# Shaping a minibinder for a Chlorovirus deaminase

The target is a CMP/dCMP-type deaminase domain-containing protein from Chlorovirus: MTRLDEAIESAIEQAKRSTGPFKHGCVVLSGKKIISEGHNHTRKQIGTFSVHAEMDALWKIYDSDLYEHKKAVIVRVNDSGKLANSRPCVICMAALQQHGVKTIVYSTPCGRLNMERI

The starting design is a helical minibinder of 68 residues: DYYERRYRRELEELKREFERIQRRHPSRRALRSIRAIEMVLRQASAEELRDGAPQHMELLREEIKRLQ

Backbone model:
């Protein structure tokens, strides 16, 4: 099993933890190691808005890991259990870049994975 | 656009507060968040801002509060 395959499985497991209608998961890699993971969730105490999986994962990264070149795996799992479009929004894309993420892997509407340098 | 102006104003207020705090309590997390928001304010549509900016602003506000 490749490191990417493990990261994809972990991102899917994170997505399944989401309780809302949109289930997104994100895993961040430094080299061979998963250094953080997250999923989307609603912040009820400050109003109704969703924290995206990318930010949930990025907010957990320790300062010691900030200088490493990273990859992120982002997935969406739909109600049928299949992969759906998860390409990060523009602000989350900027946040990924600011955290040193150089490559993203995300699920597409056809259920395949796409790799993109950012 | 109403949302761009609103979020730009909010960001400037948070940046001023962060600059007062950063000298004693540095936070790279807050700095990265500010830079990410700045990158997209001039480029994002109103819909993109409504969908993404609230989470980023709230997370930034929470980090600044934690540092105080």
């Amino acid at each position: 099993m490749t490191r990417l395959d493990e990261a994809i499985e972990s991102a899917i497991e994170q997505a399944k933890r989401s309780t809302g209608p949109f289930k997104h998961g994100c895993v961040v890699l430094s080299g061979k190691k998963i250094i953080s993971e997250g999923h989307n969730h609603t912040r009820k105490q400050i109003g109704t808005f969703s924290v995206h999986a990318e930010m949930d994962a990025l907010w957990k990264i320790y300062d010691s890991d900030l200088y490493e070149h990273k990859k992120a795996v982002i997935v969406r799992v739909n109600d049928s259990g299949k992969l759906a479009n998860s390409r990060p929004c523009v602000i989350c894309m900027a946040a990924l870049q600011q955290h040193g993420v150089k490559t993203i892997v995300y699920s597409t509407p056809c259920g395949r994975l796409n790799m993109e340098r950012i | 656009d109403y949302y761009e102006r609103r979020y730009r104003r909010e960001l400037e207020e948070l940046k001023r507060e962060f600059e007062r705090i950063q000298r004693r309590h540095p936070s790279r997390r807050a700095l990265r968040s500010i830079r990410a928001i700045e990158m997209v304010l001039r480029q994002a549509s109103a819909e993109e801002l409504r969908d993404g900016a609230p989470q980023h602003m709230e997370l930034l506000r929470e980090e600044i509060k934690r540092l105080q």

The binder's second and third helices cover a hydrophobic patch formed by the target's Met55, Trp59, Val90, Ile91, Ala94 and Ala95. Around it lie polar target residues, including Arg43, His52, Gln98 and His99. All structures and binding outcomes here come from computation, not experiment.

Each mutant carries changes to the binder and is compared with the baseline, the best design so far.

## The hydrophobic patch and its rim

The first mutant is M39I+E58R. Met39, on helix 2, rests against the target's Ala94 and Gln98, while Glu58, on helix 3, touches its Ile46 and Phe49. Predicted binding is weaker. No reliable pose emerges to show which change is responsible.

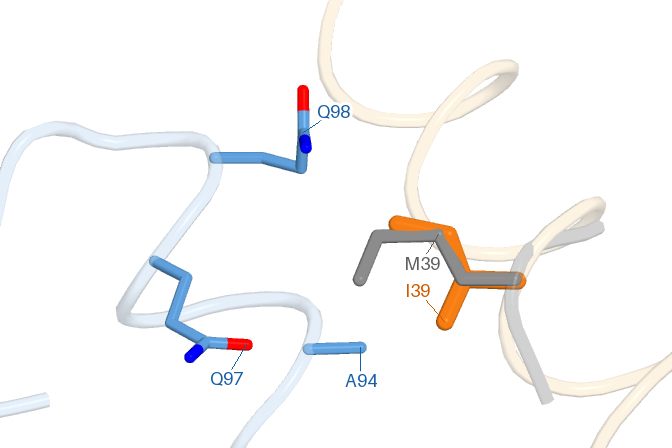
M39I beside target Ala94, Gln97 and Gln98, with the old side chain gray, the new one orange and the target blue. Each close-up shows one of several predicted models, with close polar atoms joined by dashes; the text goes by what most predictions agree on, which may be fewer bonds.

V40E+H56Y alters Val40, which touches target Val90 and Ile91, and His56, which meets target Met55, Ile91 and Cys92. This mutant is far less likely to bind, by the model. Its placement is uncertain, but burying a charged glutamate against hydrophobic residues could be costly.

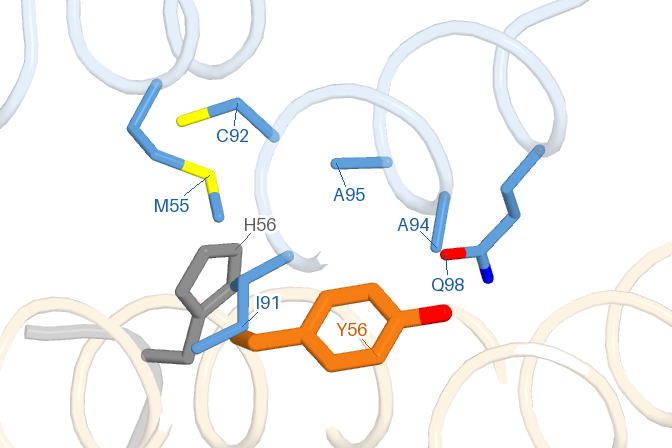
H56Y among target Met55, Ile91 and Cys92.

In E48M+L59I, the outgoing Glu48 lies against target Val90, and Leu59 against target Met55 and Trp59. The pair underperforms badly in silico. There is no dependable structure, though isoleucine branches close to the backbone and may suit this helical position poorly.

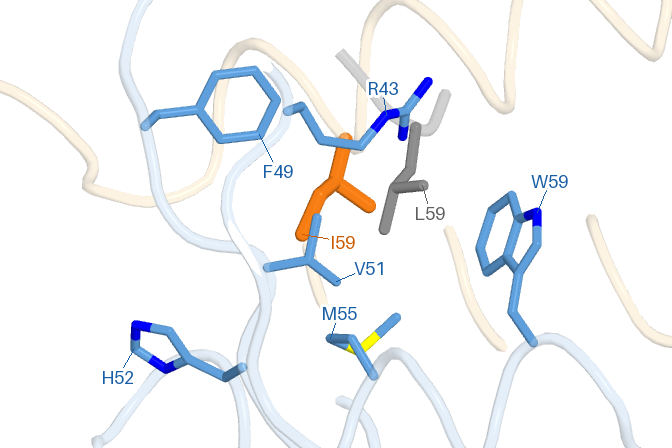
L59I laid onto the earlier pose, near target Met55 and Trp59.

M39Q+L59F replaces the methionine beside target Ala94 and Gln98 and the leucine on target Met55 and Trp59. Predicted binding is much stronger, and both changes enter the baseline. Binder Gln39 keeps the Ala94 contact and hydrogen-bonds to target Gln97 and Gln98, while Phe59 adds target Arg43 and Val51 to leucine's partners. An amide on the polar rim and a broader side chain on the patch could each contribute.

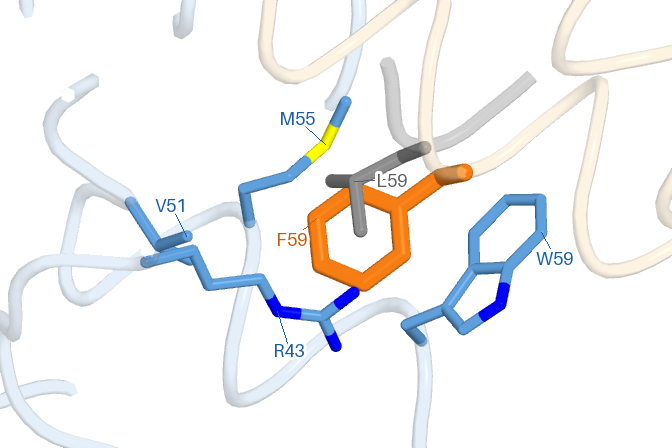
L59F with target Arg43, Val51, Met55 and Trp59.

## Around the target's Ile91, Ala94 and Ala95

R29L+A36I changes helix 2, where Arg29 touches target Trp59 and hydrogen-bonds to the target's Ile61 backbone, and Ala36 meets target Gln98. The combination is expected to hurt. Binder Ile36 adds contacts with target Ala94 and Ala95, but Leu29 lies against the charged target Asp63 and cannot replace arginine's hydrogen bond. That loss may outweigh the extra packing.

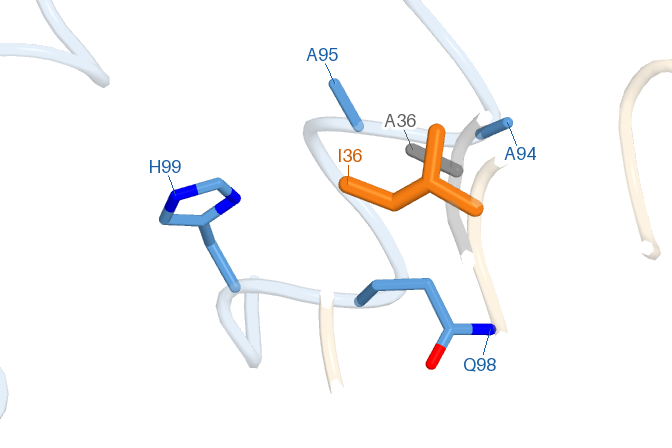
A36I facing target Ala94, Ala95 and Gln98.

Next comes E48W+H56I. Glu48 touches target Val90 and Ile91; His56 contacts target Met55 and Ala95 and hydrogen-bonds to the Ile91 backbone. Predicted binding is far weaker. Without a trustworthy pose, the effect of tryptophan's bulk cannot be separated from that of replacing histidine.

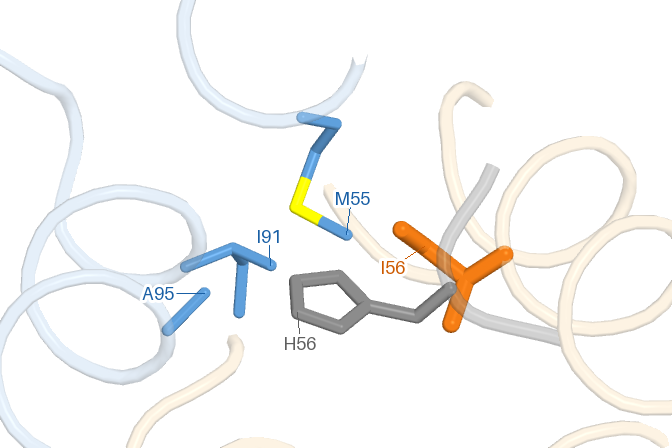
H56I beside target Met55, Ile91 and Ala95.

R35V+A36E swaps two neighbors that both lean on target Gln98. It is predicted to be very harmful. The model cannot place the binder reliably, but valine has less reach than arginine, and glutamate may fit poorly where a small alanine sat.

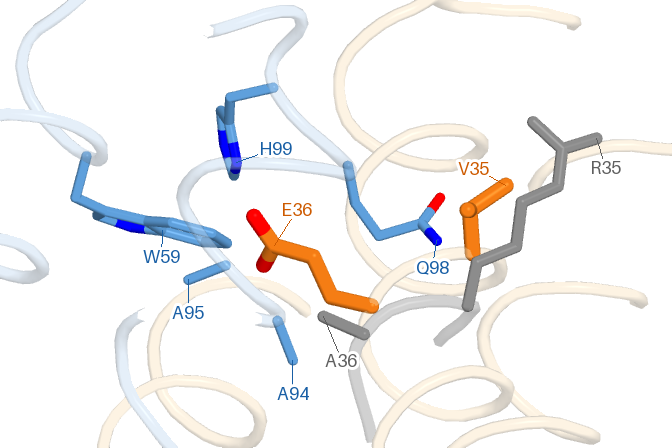
R35V+A36E laid onto the earlier pose, near target Ala94, Ala95 and Gln98.

H56F+E62R removes His56, with its hydrogen bond to the target's Ile91 backbone, and Glu62, which forms a salt bridge with target Arg43. The mutant outperforms by a wide margin in silico and becomes the baseline. The pose shifts: binder Phe56 covers target Ile91, Ala94 and Ala95, and Arg62 lies along target Trp59, hydrogen-bonding to its backbone. Both the nonpolar match and the new backbone bond are plausible contributors.

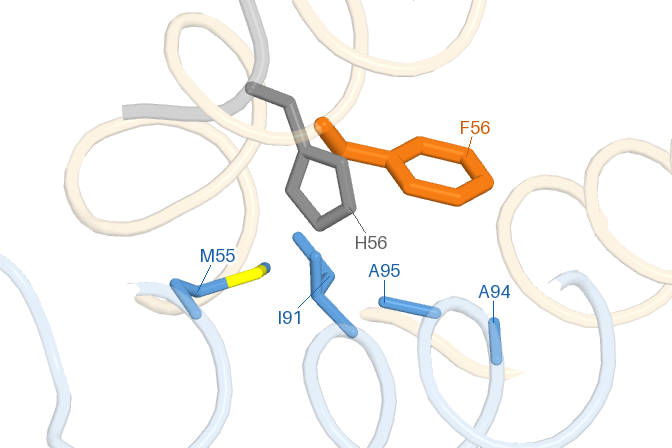
H56F with target Met55, Ile91, Ala94 and Ala95.

## The target's Trp59 and its surroundings

In S33Q+R66Y, Ser33 starts out hydrogen-bonded to target Gln98, and Arg66 rests on target Tyr62. The model finds binding much less likely. Binder Gln33 keeps the bond, but Tyr66 only grazes target Asp63, and binder Ala36 loses its packing. The longer glutamine may be nudging helix 2 away.

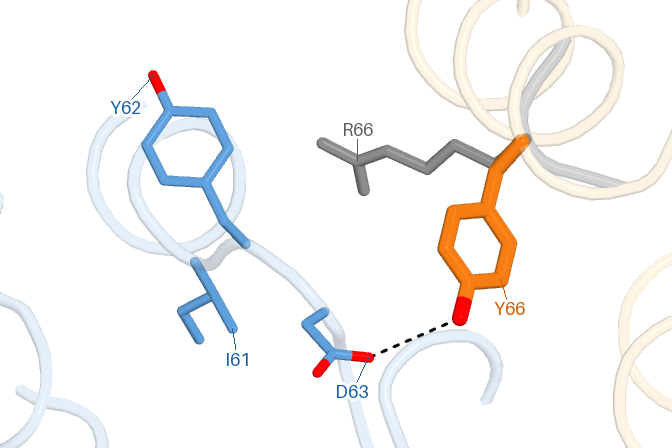
R66Y near target Ile61, Tyr62 and Asp63.

Q39M+F59A changes Gln39, now bonded to target Gln97, and Phe59, now nestled among target Met55, Leu58, Trp59, Ala95 and His99. Predicted binding weakens sharply, and no convincing pose results. Alanine probably leaves a cavity, while methionine cannot reproduce the amide's hydrogen bond.

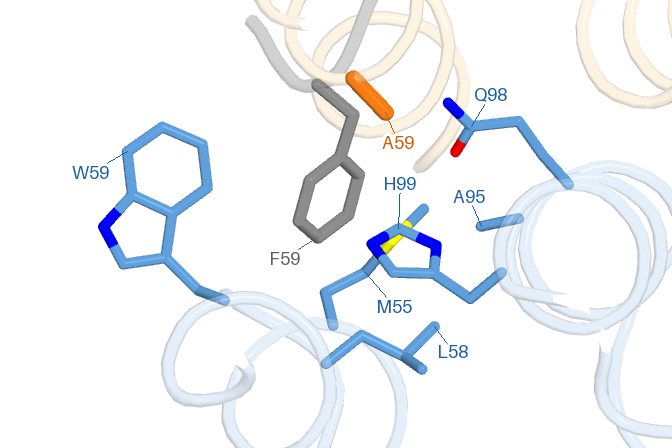
F59A laid onto the earlier pose, among target Met55, Leu58, Trp59 and His99.

V40E+E58Q replaces Val40, against target Ile91, and Glu58, which touches target Trp59 and forms a salt bridge with target Arg43. These changes are expected to hurt considerably. The structure is unreliable, but putting charge beside a hydrophobic residue and removing it from an ion pair are both plausible costs.

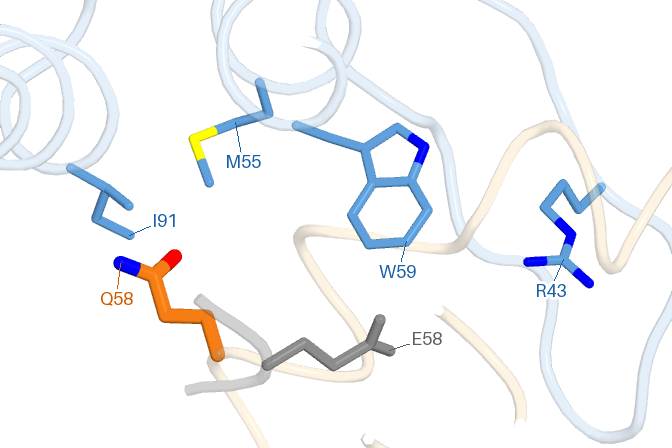
E58Q near target Arg43, Met55 and Trp59.

F59Y+R62L alters two residues that press on target Trp59, with Arg62 also bonding to its backbone. The mutant falls far behind the baseline in silico. Binder Tyr59 hydrogen-bonds to target His99 but loses target Leu58 and Ala95, and Leu62 keeps only the packing. A poorly accommodated hydroxyl or the missing backbone bond could explain the drop.

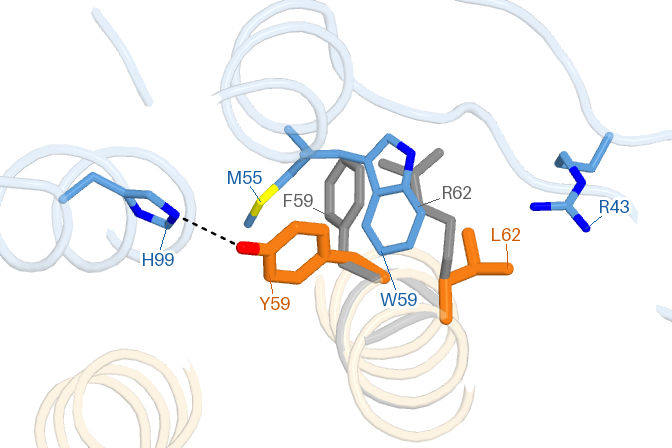
F59Y+R62L near target Met55, Trp59 and His99, with the old binder laid onto the new pose.

## Along the binder's third helix

D51V+G52W changes Asp51, hydrogen-bonded to target His52, and Gly52, which just brushes target Met55 and Ile91. Predicted binding is weaker. Binder Trp52 reaches target Ser50, His52 and Ile91, but Val51 finds no lasting partner. The added surface apparently fails to repay the lost polar contact.

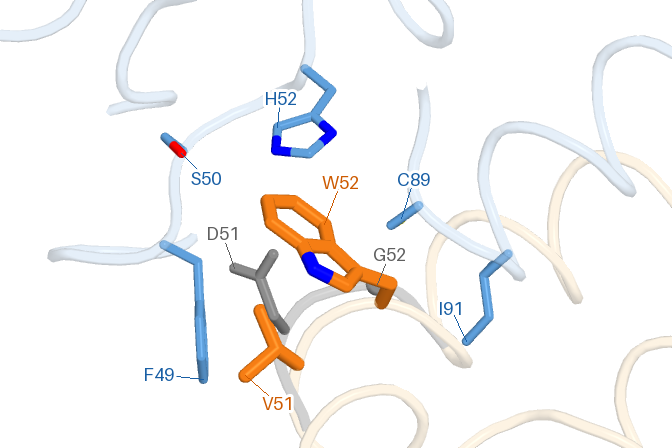
D51V+G52W beside target Ser50, His52 and Ile91.

E58Y+F59Y puts tyrosines in place of Glu58, paired with target Arg43, and Phe59, seated by target Leu58 and Trp59. It is predicted to be harmful. In a shifted pose, binder Tyr58 lies against target Arg43, Phe49 and Val51, while Tyr59 bonds to target Asp56 and leaves Leu58, Ala95 and His99. Giving up the salt bridge and that packing may be the cost.

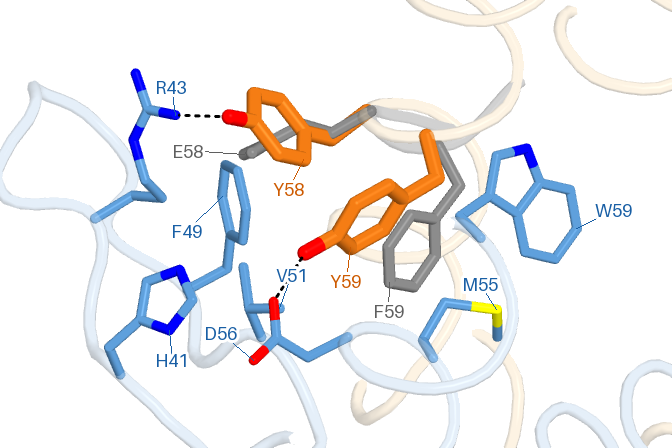
E58Y+F59Y near target Arg43, Phe49 and Asp56, with the old binder laid onto the new pose.

F56V+F59W shrinks the side chain covering target Ile91, Ala94 and Ala95, and enlarges the one by target Leu58 and Trp59. Binding becomes far less likely, by the model. Valine misses both alanines, and the binder's new tryptophan loses target Leu58 and Ala95, suggesting that one is too short and the other too bulky.

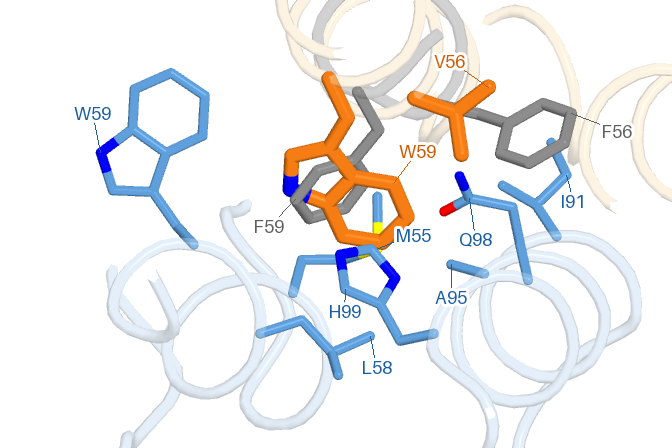
F56V+F59W among target Leu58, Trp59, Ile91 and Ala95.

A36I+F59H changes Ala36, against target Ala94 and Gln98, and Phe59, in its pocket beside target Trp59. The pair is predicted to be harmless but no help, so the baseline stays. Binder Ile36 adds target Gln97, while His59 retains most of phenylalanine's partners and bonds to the target backbone at Met55 and Trp59. Those bonds may offset the cost of burying a polar ring.

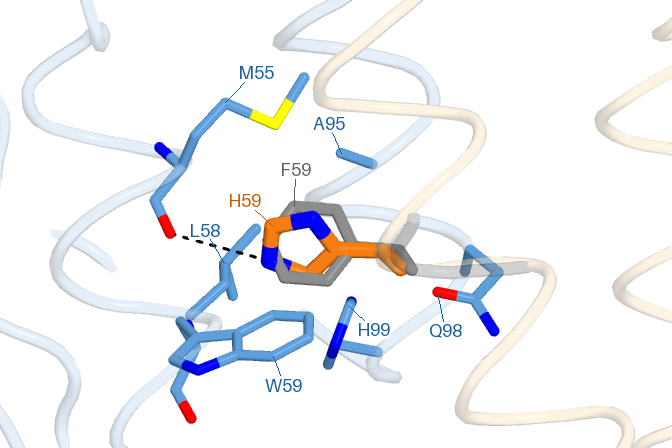
F59H with target Met55, Leu58, Trp59 and His99.

In A44F+Q55V, the loop residue Ala44 starts against target Ile91, while Gln55 touches target Met55 and hydrogen-bonds to target Arg43. The mutant underperforms in silico. Binder Phe44 makes no consistent contact and Val55 keeps only Met55, so each seems to give up an interaction for nothing.

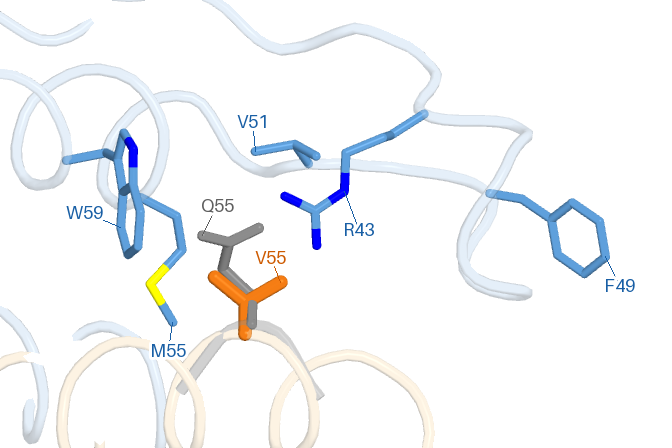
Q55V near target Arg43, Val51 and Met55.

F56I+F59L replaces the ring on target Ile91, Ala94 and Ala95, along with the ring among target Met55, Leu58, Trp59, Ala95 and His99. Predicted binding is stronger, and both changes are kept. Binder Ile56 holds the same partners, Leu59 retains target Leu58, Trp59 and His99, and binder Gln55 trades target Arg43 for backbone bonds to target Ser50 and His52. Smaller hydrophobic side chains may let the helix settle better. The result also suggests that E48W+H56I suffered from its tryptophan or its different background.

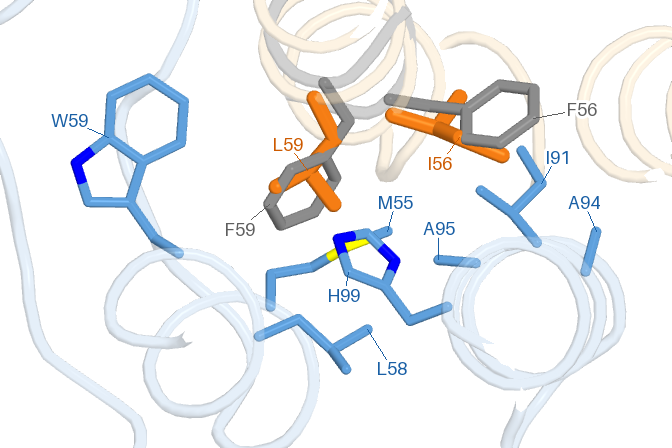
F56I+F59L among target Leu58, Trp59, Ile91, Ala94 and Ala95.

## The whole interface

The best design overall carries M39Q+H56I+E62R, with position 59 back at leucine, and its predicted binding is far stronger than the starting design's: DYYERRYRRELEELKREFERIQRRHPSRRALRSIRAIEQVLRQASAEELRDGAPQIMELLRREIKRLQ

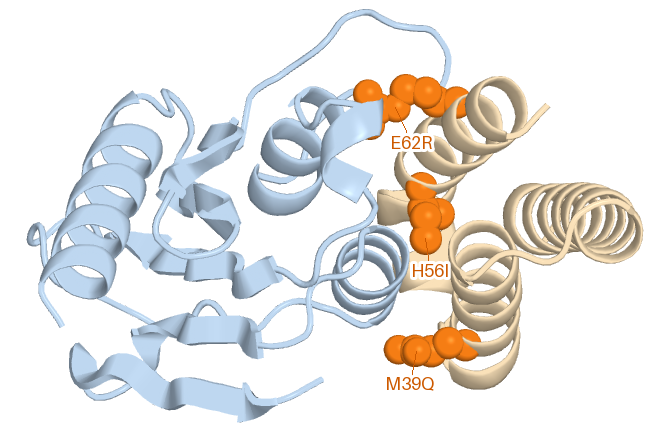
The final complex, with the target pale blue, the binder pale orange and side chains that differ from the start as orange spheres.

The predictions favor a hydrophobic center on helix 3: isoleucine or phenylalanine at binder position 56, over target Ile91, Ala94 and Ala95, and leucine or phenylalanine at 59, against target Leu58, Trp59 and His99. Isoleucine with leucine does best, flanked by the binder's small Ala36 and Val40.

Around that center, they favor polar side chains with specific partners: binder Gln39 with target Gln97, Asp51 with target His52, Glu58 with target Arg43, and Gln55 and Arg62 with the target's backbone.

They disfavor mutants with glutamate at binder position 36 or 40, with alanine, isoleucine, tyrosine or tryptophan at 59, or with large aromatics at 44, 48, 52 or 66. Every change comes paired with another, so these preferences for single positions remain inferences.